Scientist: The target is a bacterial Archease domain-containing protein: MPYRYLPDIATADTAFEATGATREEMFTAAADALTNVMVEDLATIQPRQELEIILENADLDLLLFDFLQEIIYYKDARRLLLRPSSLTIADSDAILKLHTVVRGEEIDLDRHPMVVDVKAVTLHRFAVELRDGTWRATVVLDI

The starting minibinder is: EILEEVKEALSSEEYADYLEDVAKEYLDLEDYDELEEAFVEFVKDNDLEIEDDYEAWRAFTLFQEFVMRKLRENRQ

Here is the predicted structure of the unmutated complex.
Amino acid sequence: MPYRYLPDIATADTAFEATGATREEMFTAAADALTNVMVEDLATIQPRQELEIILENADLDLLLFDFLQEIIYYKDARRLLLRPSSLTIADSDAILKLHTVVRGEEIDLDRHPMVVDVKAVTLHRFAVELRDGTWRATVVLDI
Amino acid sequence: EILEEVKEALSSEEYADYLEDVAKEYLDLEDYDELEEAFVEFVKDNDLEIEDDYEAWRAFTLFQEFVMRKLRENRQ
């Protein structure tokens, strides 16, 4: 169960917790959780286009914030629904470097069961932690 | 380039109090539009030339990260 929605936060907001045994798995789960807010069935997204995303940040949680913001950007700017195909995080000289290949396609209202739009990742309760050997991200979205 | 200019400005002592004020406002109101307005003011105050939508999005993302750091500094 890589992510779950948190219905207790607020009726007007959507929030999720994403988990993984590794940082990379948790990042992948968070990206899929974000897109799954907007598209009822992730399996409807075909890998017709491919993008490479490279991000750097000193802090793991802010690196995740950067990554989720990229997904929102491409959805807004190019109408793309994207899922990670591969994702690595490398540590070098106190900098974290994320390298991911994302795949997906343009929104097609006949094939994609679109439900809500996500305006932004909020700063509210945004957190990444390692608890009991599991990486966990809490994310609140502005709809 | 533009992101480095944004990082340099926001790291300065000149903006430490500003970022703290923005963080306190956000903590109280949780208003995304207020964050966006604060970013627009920052861009104007520094005469930043942001050429395209992606650069603007990345710069605004970075601005929010500096605000988030201030939120964490104020929590004990």

Where do they meet?

Colleague: Binder helix 4 lies across the target's Leu62, Phe65, Ile72 and Tyr73, a hydrophobic stretch bordered by acids. Helices 2 and 3 reach the target's Lys119 to His124 segment. All structures and outcomes here are computed predictions, not measurements.

Scientist: With that binder as the template, what does Glu30Asp+Asp33Gly do?

Colleague: Loop residue Glu30 hydrogen-bonds to target His124, and Asp33 in helix 3 forms a salt bridge with target Lys119. Predicted binding is about unchanged, so the template stays. Both bonds disappear, suggesting neither is essential here.

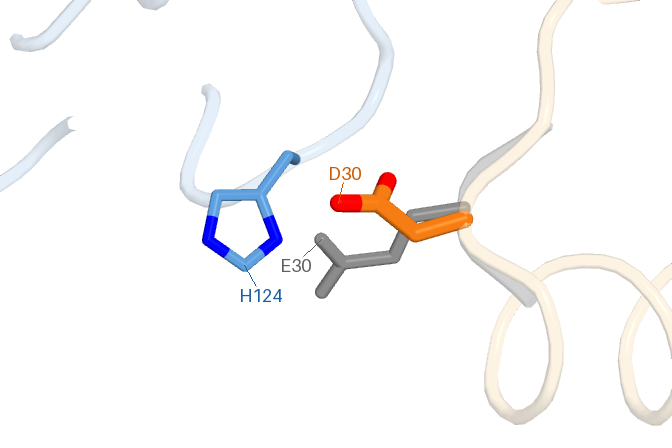
Glu30Asp near target His124, with the old side chain gray, the new orange and target residues blue. Dashes in these pictures mark polar contacts in a single prediction; the text counts only contacts that most of the models share.

Scientist: And Glu65Trp+Arg72Asn, in helix 4?

Colleague: Glu65 hydrogen-bonds to target Asn57 and rests against Leu62 and Phe65; Arg72 pairs with target Asp61. This mutant ranks far lower. Trp65 lies against target Asp59, Asp61 and Leu62, while Asn72 makes no lasting contact. Either lost polar bond could matter.

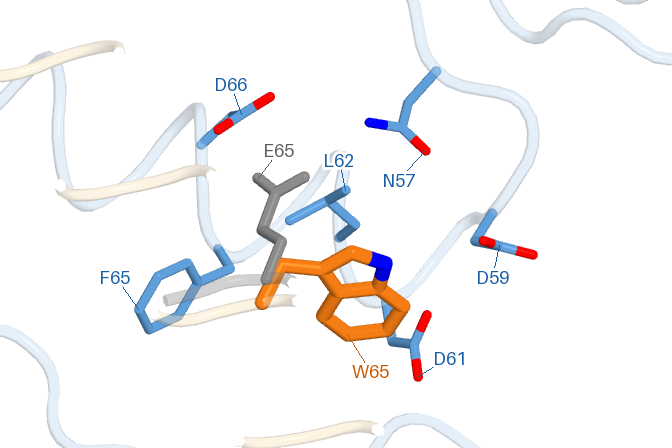
Glu65Trp with target Asn57, Asp59, Asp61, Leu62 and Phe65.

Scientist: What about Arg58Asn+Arg69Glu, on the same helix?

Colleague: Arg58 grazes target Leu55 and Glu70; Arg69 pairs with target Asp59 and touches Leu62. Computed binding holds roughly steady. Asn58 remains peripheral and Glu69 faces a like charge, so that salt bridge seems dispensable.

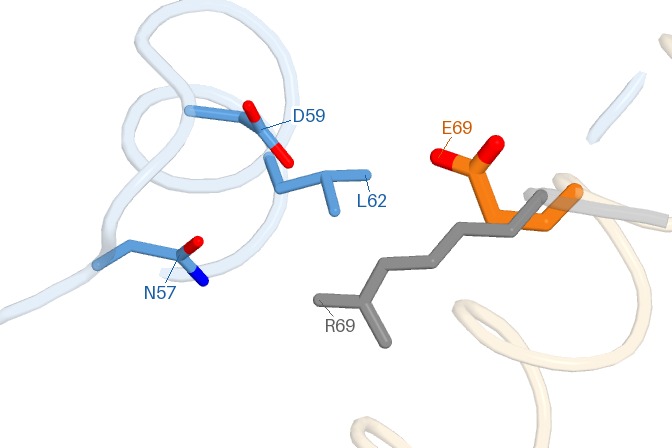
Arg69Glu with target Asn57, Asp59 and Leu62.

Scientist: Tyr26His+Glu65Met?

Colleague: Tyr26, in helix 2, leans on target Leu123 and hydrogen-bonds to its backbone; Glu65 bonds to target Asn57. Computed binding goes down sharply. His26 disengages, perhaps being too short, and Met65 keeps its packing but lacks the hydrogen bond. Their effects can't be separated.

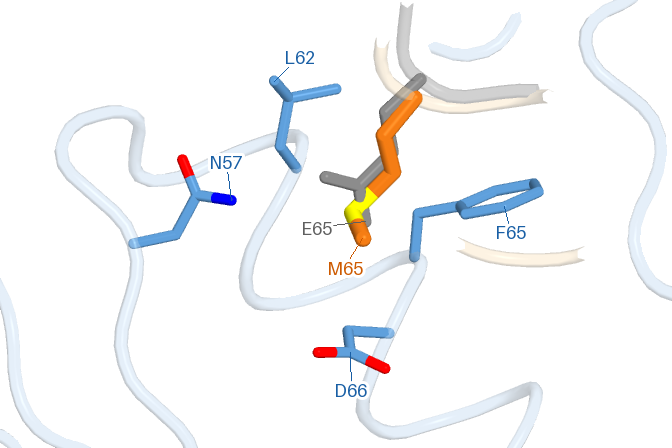
Glu65Met with target Asn57, Leu62, Phe65 and Asp66.

Scientist: How does Trp57Tyr+Arg69Tyr fare?

Colleague: Trp57, in helix 4, covers target Gln69, Ile72 and Tyr73, bonding to the Gln69 backbone; Arg69 pairs with target Asp59. The ranking hardly moves. Tyr57 loses target Ile72 but keeps the backbone bond, and Tyr69 hydrogen-bonds to target Asp59, so both appear adequate substitutes.

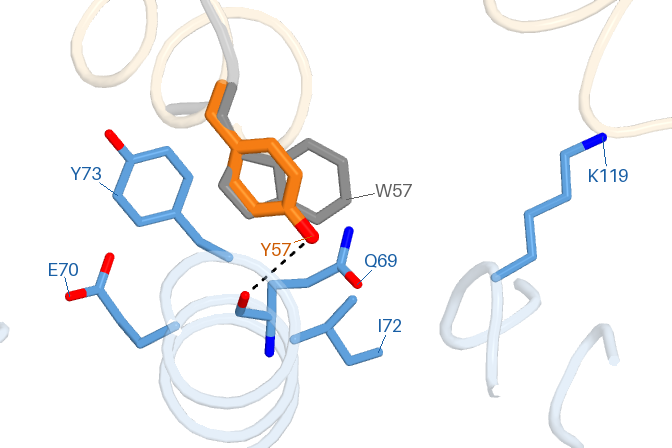
Trp57Tyr with target Gln69, Ile72 and Tyr73.

Scientist: And Leu35Phe+Arg58Leu?

Colleague: Leu35, in helix 3, sits against target Leu123, while Arg58 is peripheral. The calculation strongly disfavors this pair. Leu58 only skims target Glu70, Phe35 loses contact, and binder Glu30 and Asp33 lose their partners. The larger ring may fit poorly and displace its neighbors.

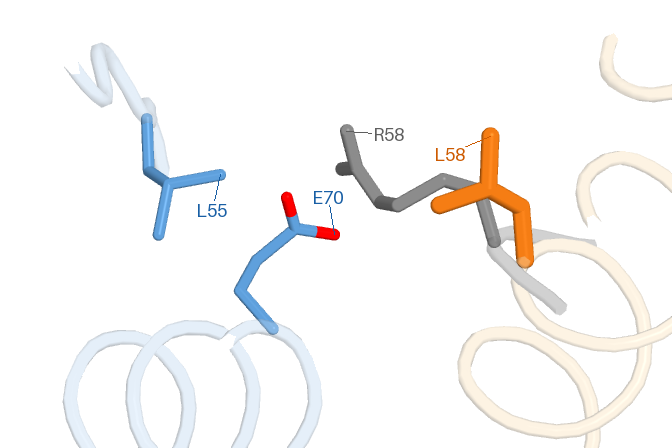
Arg58Leu with target Leu55 and Glu70.

Scientist: What about Leu29Ser+Leu71Ile?

Colleague: Leu29, in helix 2, has no stable target contact; Leu71, in helix 4, touches target Leu123. The mutant ranks higher and becomes the template. Ile71 retains that contact, and binder Gln64 replaces Met68 against the same leucine. Repacking may help, though the contacts offer no clear explanation.

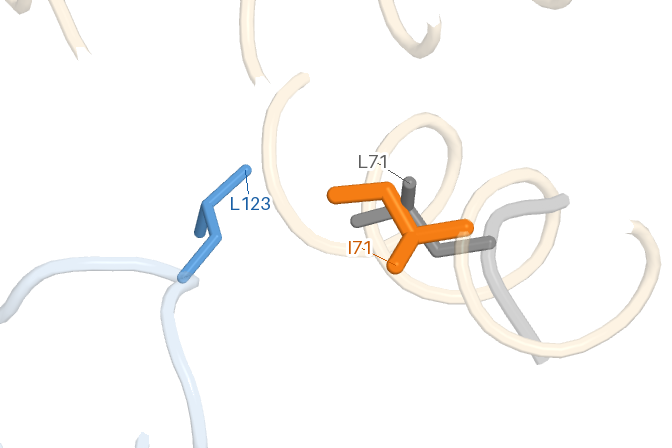
Leu71Ile with target Leu123.

Scientist: Tyr26Asp+Asp33Ser?

Colleague: Tyr26 holds target Leu123, and Asp33 pairs with target Lys119. Predicted binding is greatly reduced. Neither replacement engages the target. Since removing Asp33 is tolerated in the earlier glycine mutant, losing the tyrosine is the likelier cause.

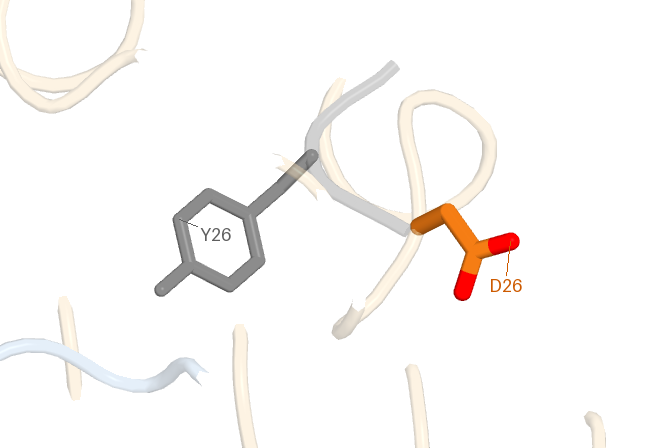
Tyr26Asp, with the old binder overlaid on the new pose and no target residue near enough to draw.

Scientist: What does Tyr54Arg+Arg72Ile do?

Colleague: Tyr54, in helix 4, hydrogen-bonds to target Glu70 and touches Tyr73; Arg72 pairs with target Asp61. The mutant ranks about level, leaving the template in place. Arg54 forms a salt bridge with target Glu70, possibly offsetting the one Ile72 cannot make.

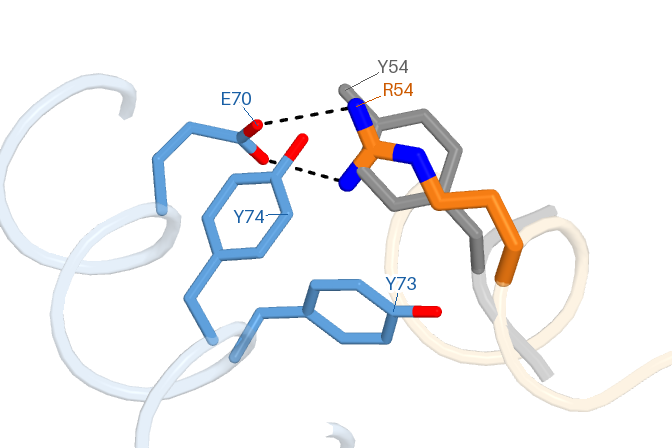
Tyr54Arg with target Glu70, Tyr73 and Tyr74.

Scientist: And Leu27Met+Glu36Lys?

Colleague: Neither Leu27 in helix 2 nor Glu36 in helix 3 consistently touches the target. The pair is predicted to boost binding and joins the template. Met27 reaches target His124, plausibly through its longer, flexible side chain, while Lys36 stays off the interface. Binder Arg72 gains a hydrogen bond to the backbone of target Phe126, and binder Asp33 loses its salt bridge. Neither mutation can take sole credit.

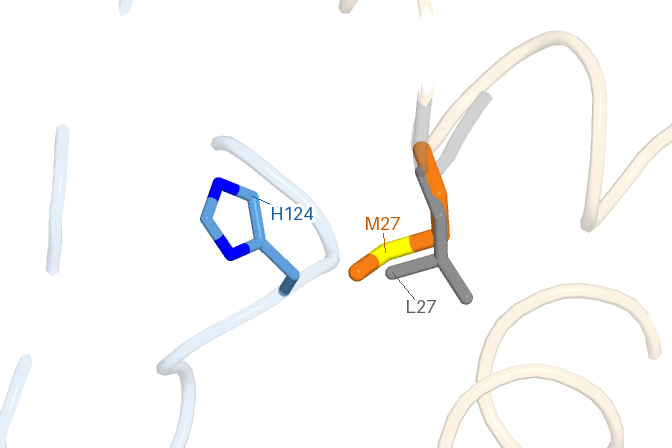
Leu27Met with target His124.

Scientist: How about Glu65Gln+Met68Leu?

Colleague: Glu65 bonds to target Asn57 but sits near the like-charged Asp66. Met68, in helix 4, spans target Leu62, Phe65, Leu123 and Phe126. Computed binding goes down steeply. Gln65 bonds to the backbone of target Leu62 instead, and Leu68 keeps only target Leu62 and Phe126. These losses apparently outweigh any relief of repulsion.

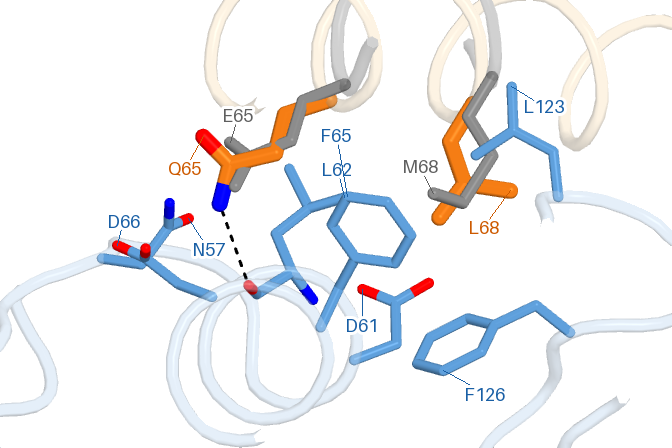
Glu65Gln+Met68Leu with target Asn57, Leu62, Phe65, Leu123 and Phe126.

Scientist: And Gln64Ser+Met68Leu?

Colleague: Gln64 touches target Phe65 and Leu123, sharing the patch with Met68 one helical turn away. This ranks lower. Ser64 reaches only target Phe65, and Leu68 only target Leu123, so shorter side chains probably cover the patch less well.

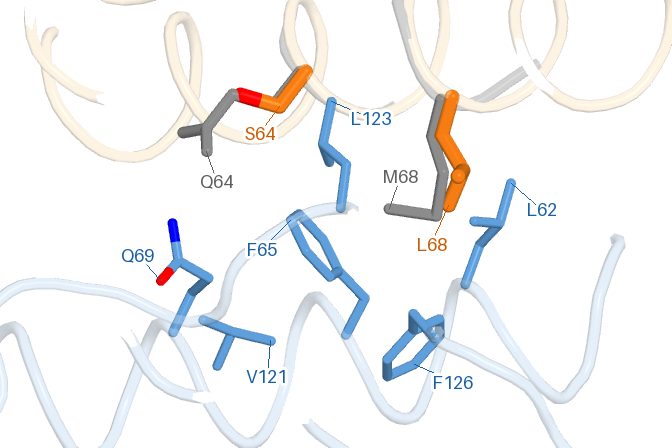
Gln64Ser+Met68Leu with target Leu62, Phe65, Leu123 and Phe126.

Scientist: Glu30Lys+Ile71Phe?

Colleague: Glu30 bonds to target His124 near the acidic Asp13; in this template, Ile71 just brushes target Leu123. The mutant is disfavored by the calculation. Lys30 touches the histidine without bonding, Phe71 has no settled contact, and binder Tyr26 loses its backbone bond. A disturbed fit around target Leu123 may be responsible.

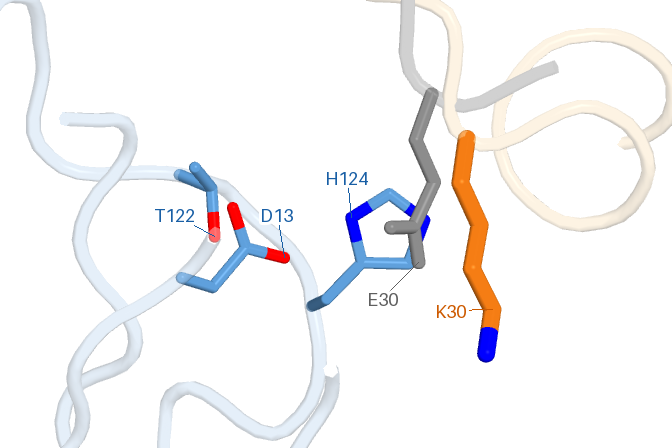
Glu30Lys with target Asp13, Thr122 and His124.

Scientist: What about Phe60Tyr+Lys70Ala?

Colleague: Both lie in helix 4 without persistent target contacts. Predicted binding is reduced. The replacements make none either, although binder Tyr32 loses target Lys119 and binder Gln64 loses target Leu123. Direct contacts don't explain this result.

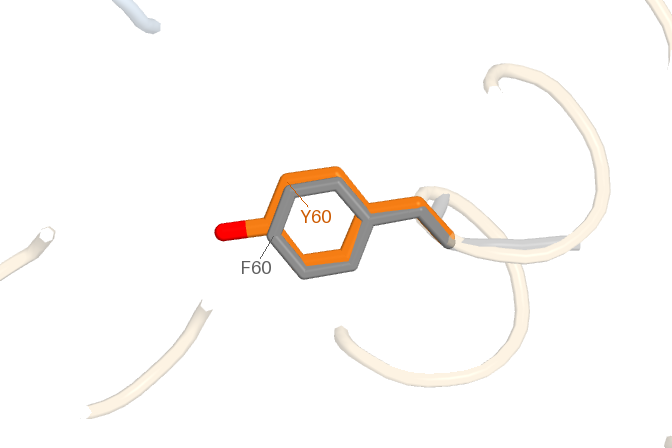
Phe60Tyr, with no target residue close enough to show.

Scientist: How does Glu30Ala+Gln64Ser fare?

Colleague: Glu30 bonds to target His124, and Gln64 spans target Phe65 and Leu123. The pair is predicted to diminish binding. Ala30 scarcely reaches the histidine, binder Met27 loses it, and Ser64 misses the leucine. Thinner coverage of that target loop is a plausible cause.

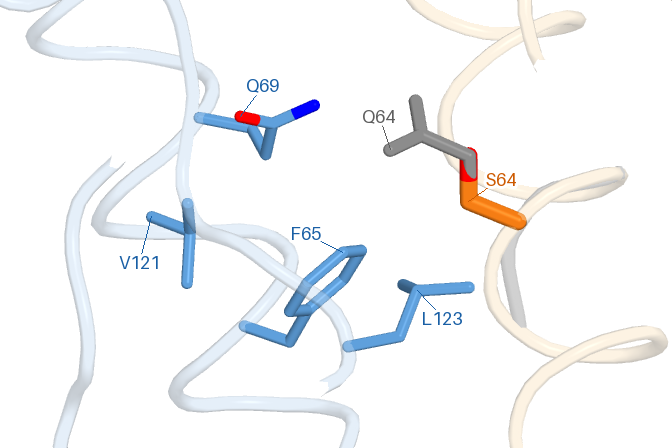
Gln64Ser with target Phe65, Gln69, Val121 and Leu123.

Scientist: And Glu30Ala+Tyr32Thr?

Colleague: Glu30 holds target His124, while Tyr32, in helix 3, lies over target Lys119 and Ala120. Computed binding goes down. Ala30 touches target Asp13 and Thr32 hydrogen-bonds to target Asp142, but binder Tyr26 and Met27 release target Leu123 and His124. The new contacts seem not to compensate.

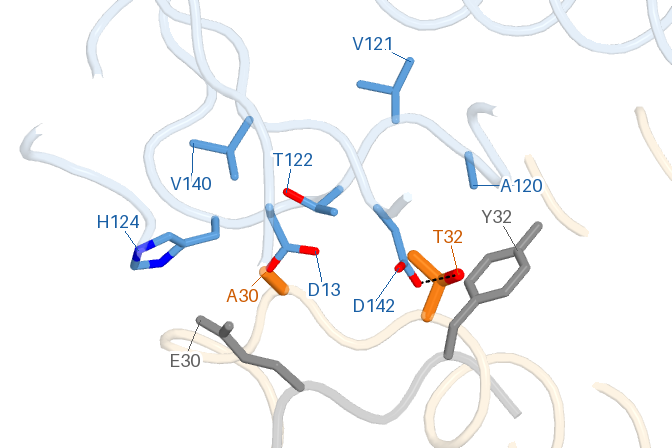
Glu30Ala+Tyr32Thr with target Asp13, Ala120, Thr122, His124 and Asp142.

Scientist: Which design ranks highest overall?

Colleague: The one carrying Leu27Met+Leu29Ser+Glu36Lys+Leu71Ile, which outranks the start and has a confidently predicted interface: EILEEVKEALSSEEYADYLEDVAKEYMDSEDYDELKEAFVEFVKDNDLEIEDDYEAWRAFTLFQEFVMRKIRENRQ

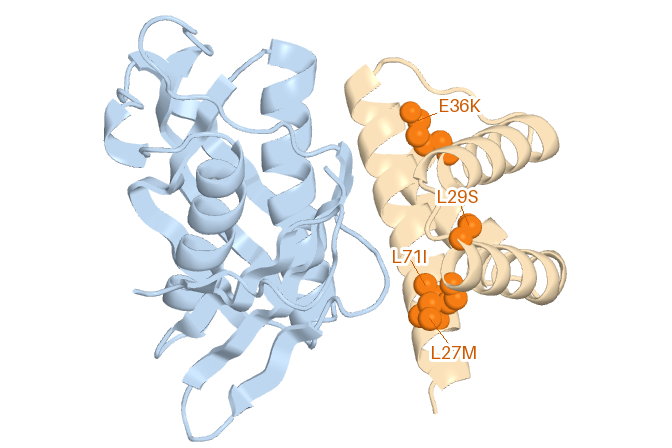
The final complex, with the target pale blue, the binder pale orange and side chains that differ from the start as orange spheres.

Scientist: So what does this target want from a binder?

Colleague: The predictions favor close coverage of the target's Leu123 and His124 loop and the neighboring Leu62, Phe65 and Phe126 patch. Because mutations come in pairs, individual preferences are inferred. At the loop, they point to binder Tyr26 for its ring and hydrogen bond, an aliphatic Leu35 and a flexible Met27, with aromatic Tyr32 nearby. Over the patch, they favor the reach of binder Gln64 and Met68, with Glu65 bonding to target Asn57.

Binder position 57 accepts tryptophan or tyrosine, both aromatic hydrogen-bond donors, and position 30 accepts either acid. Positions 33, 54 and 69 look more adaptable. The predictions argue against shortening binder residues 26, 64 or 68, replacing Glu65, putting phenylalanine at 35 or 71, or gaining peripheral polar contacts at the expense of packing around target Leu123.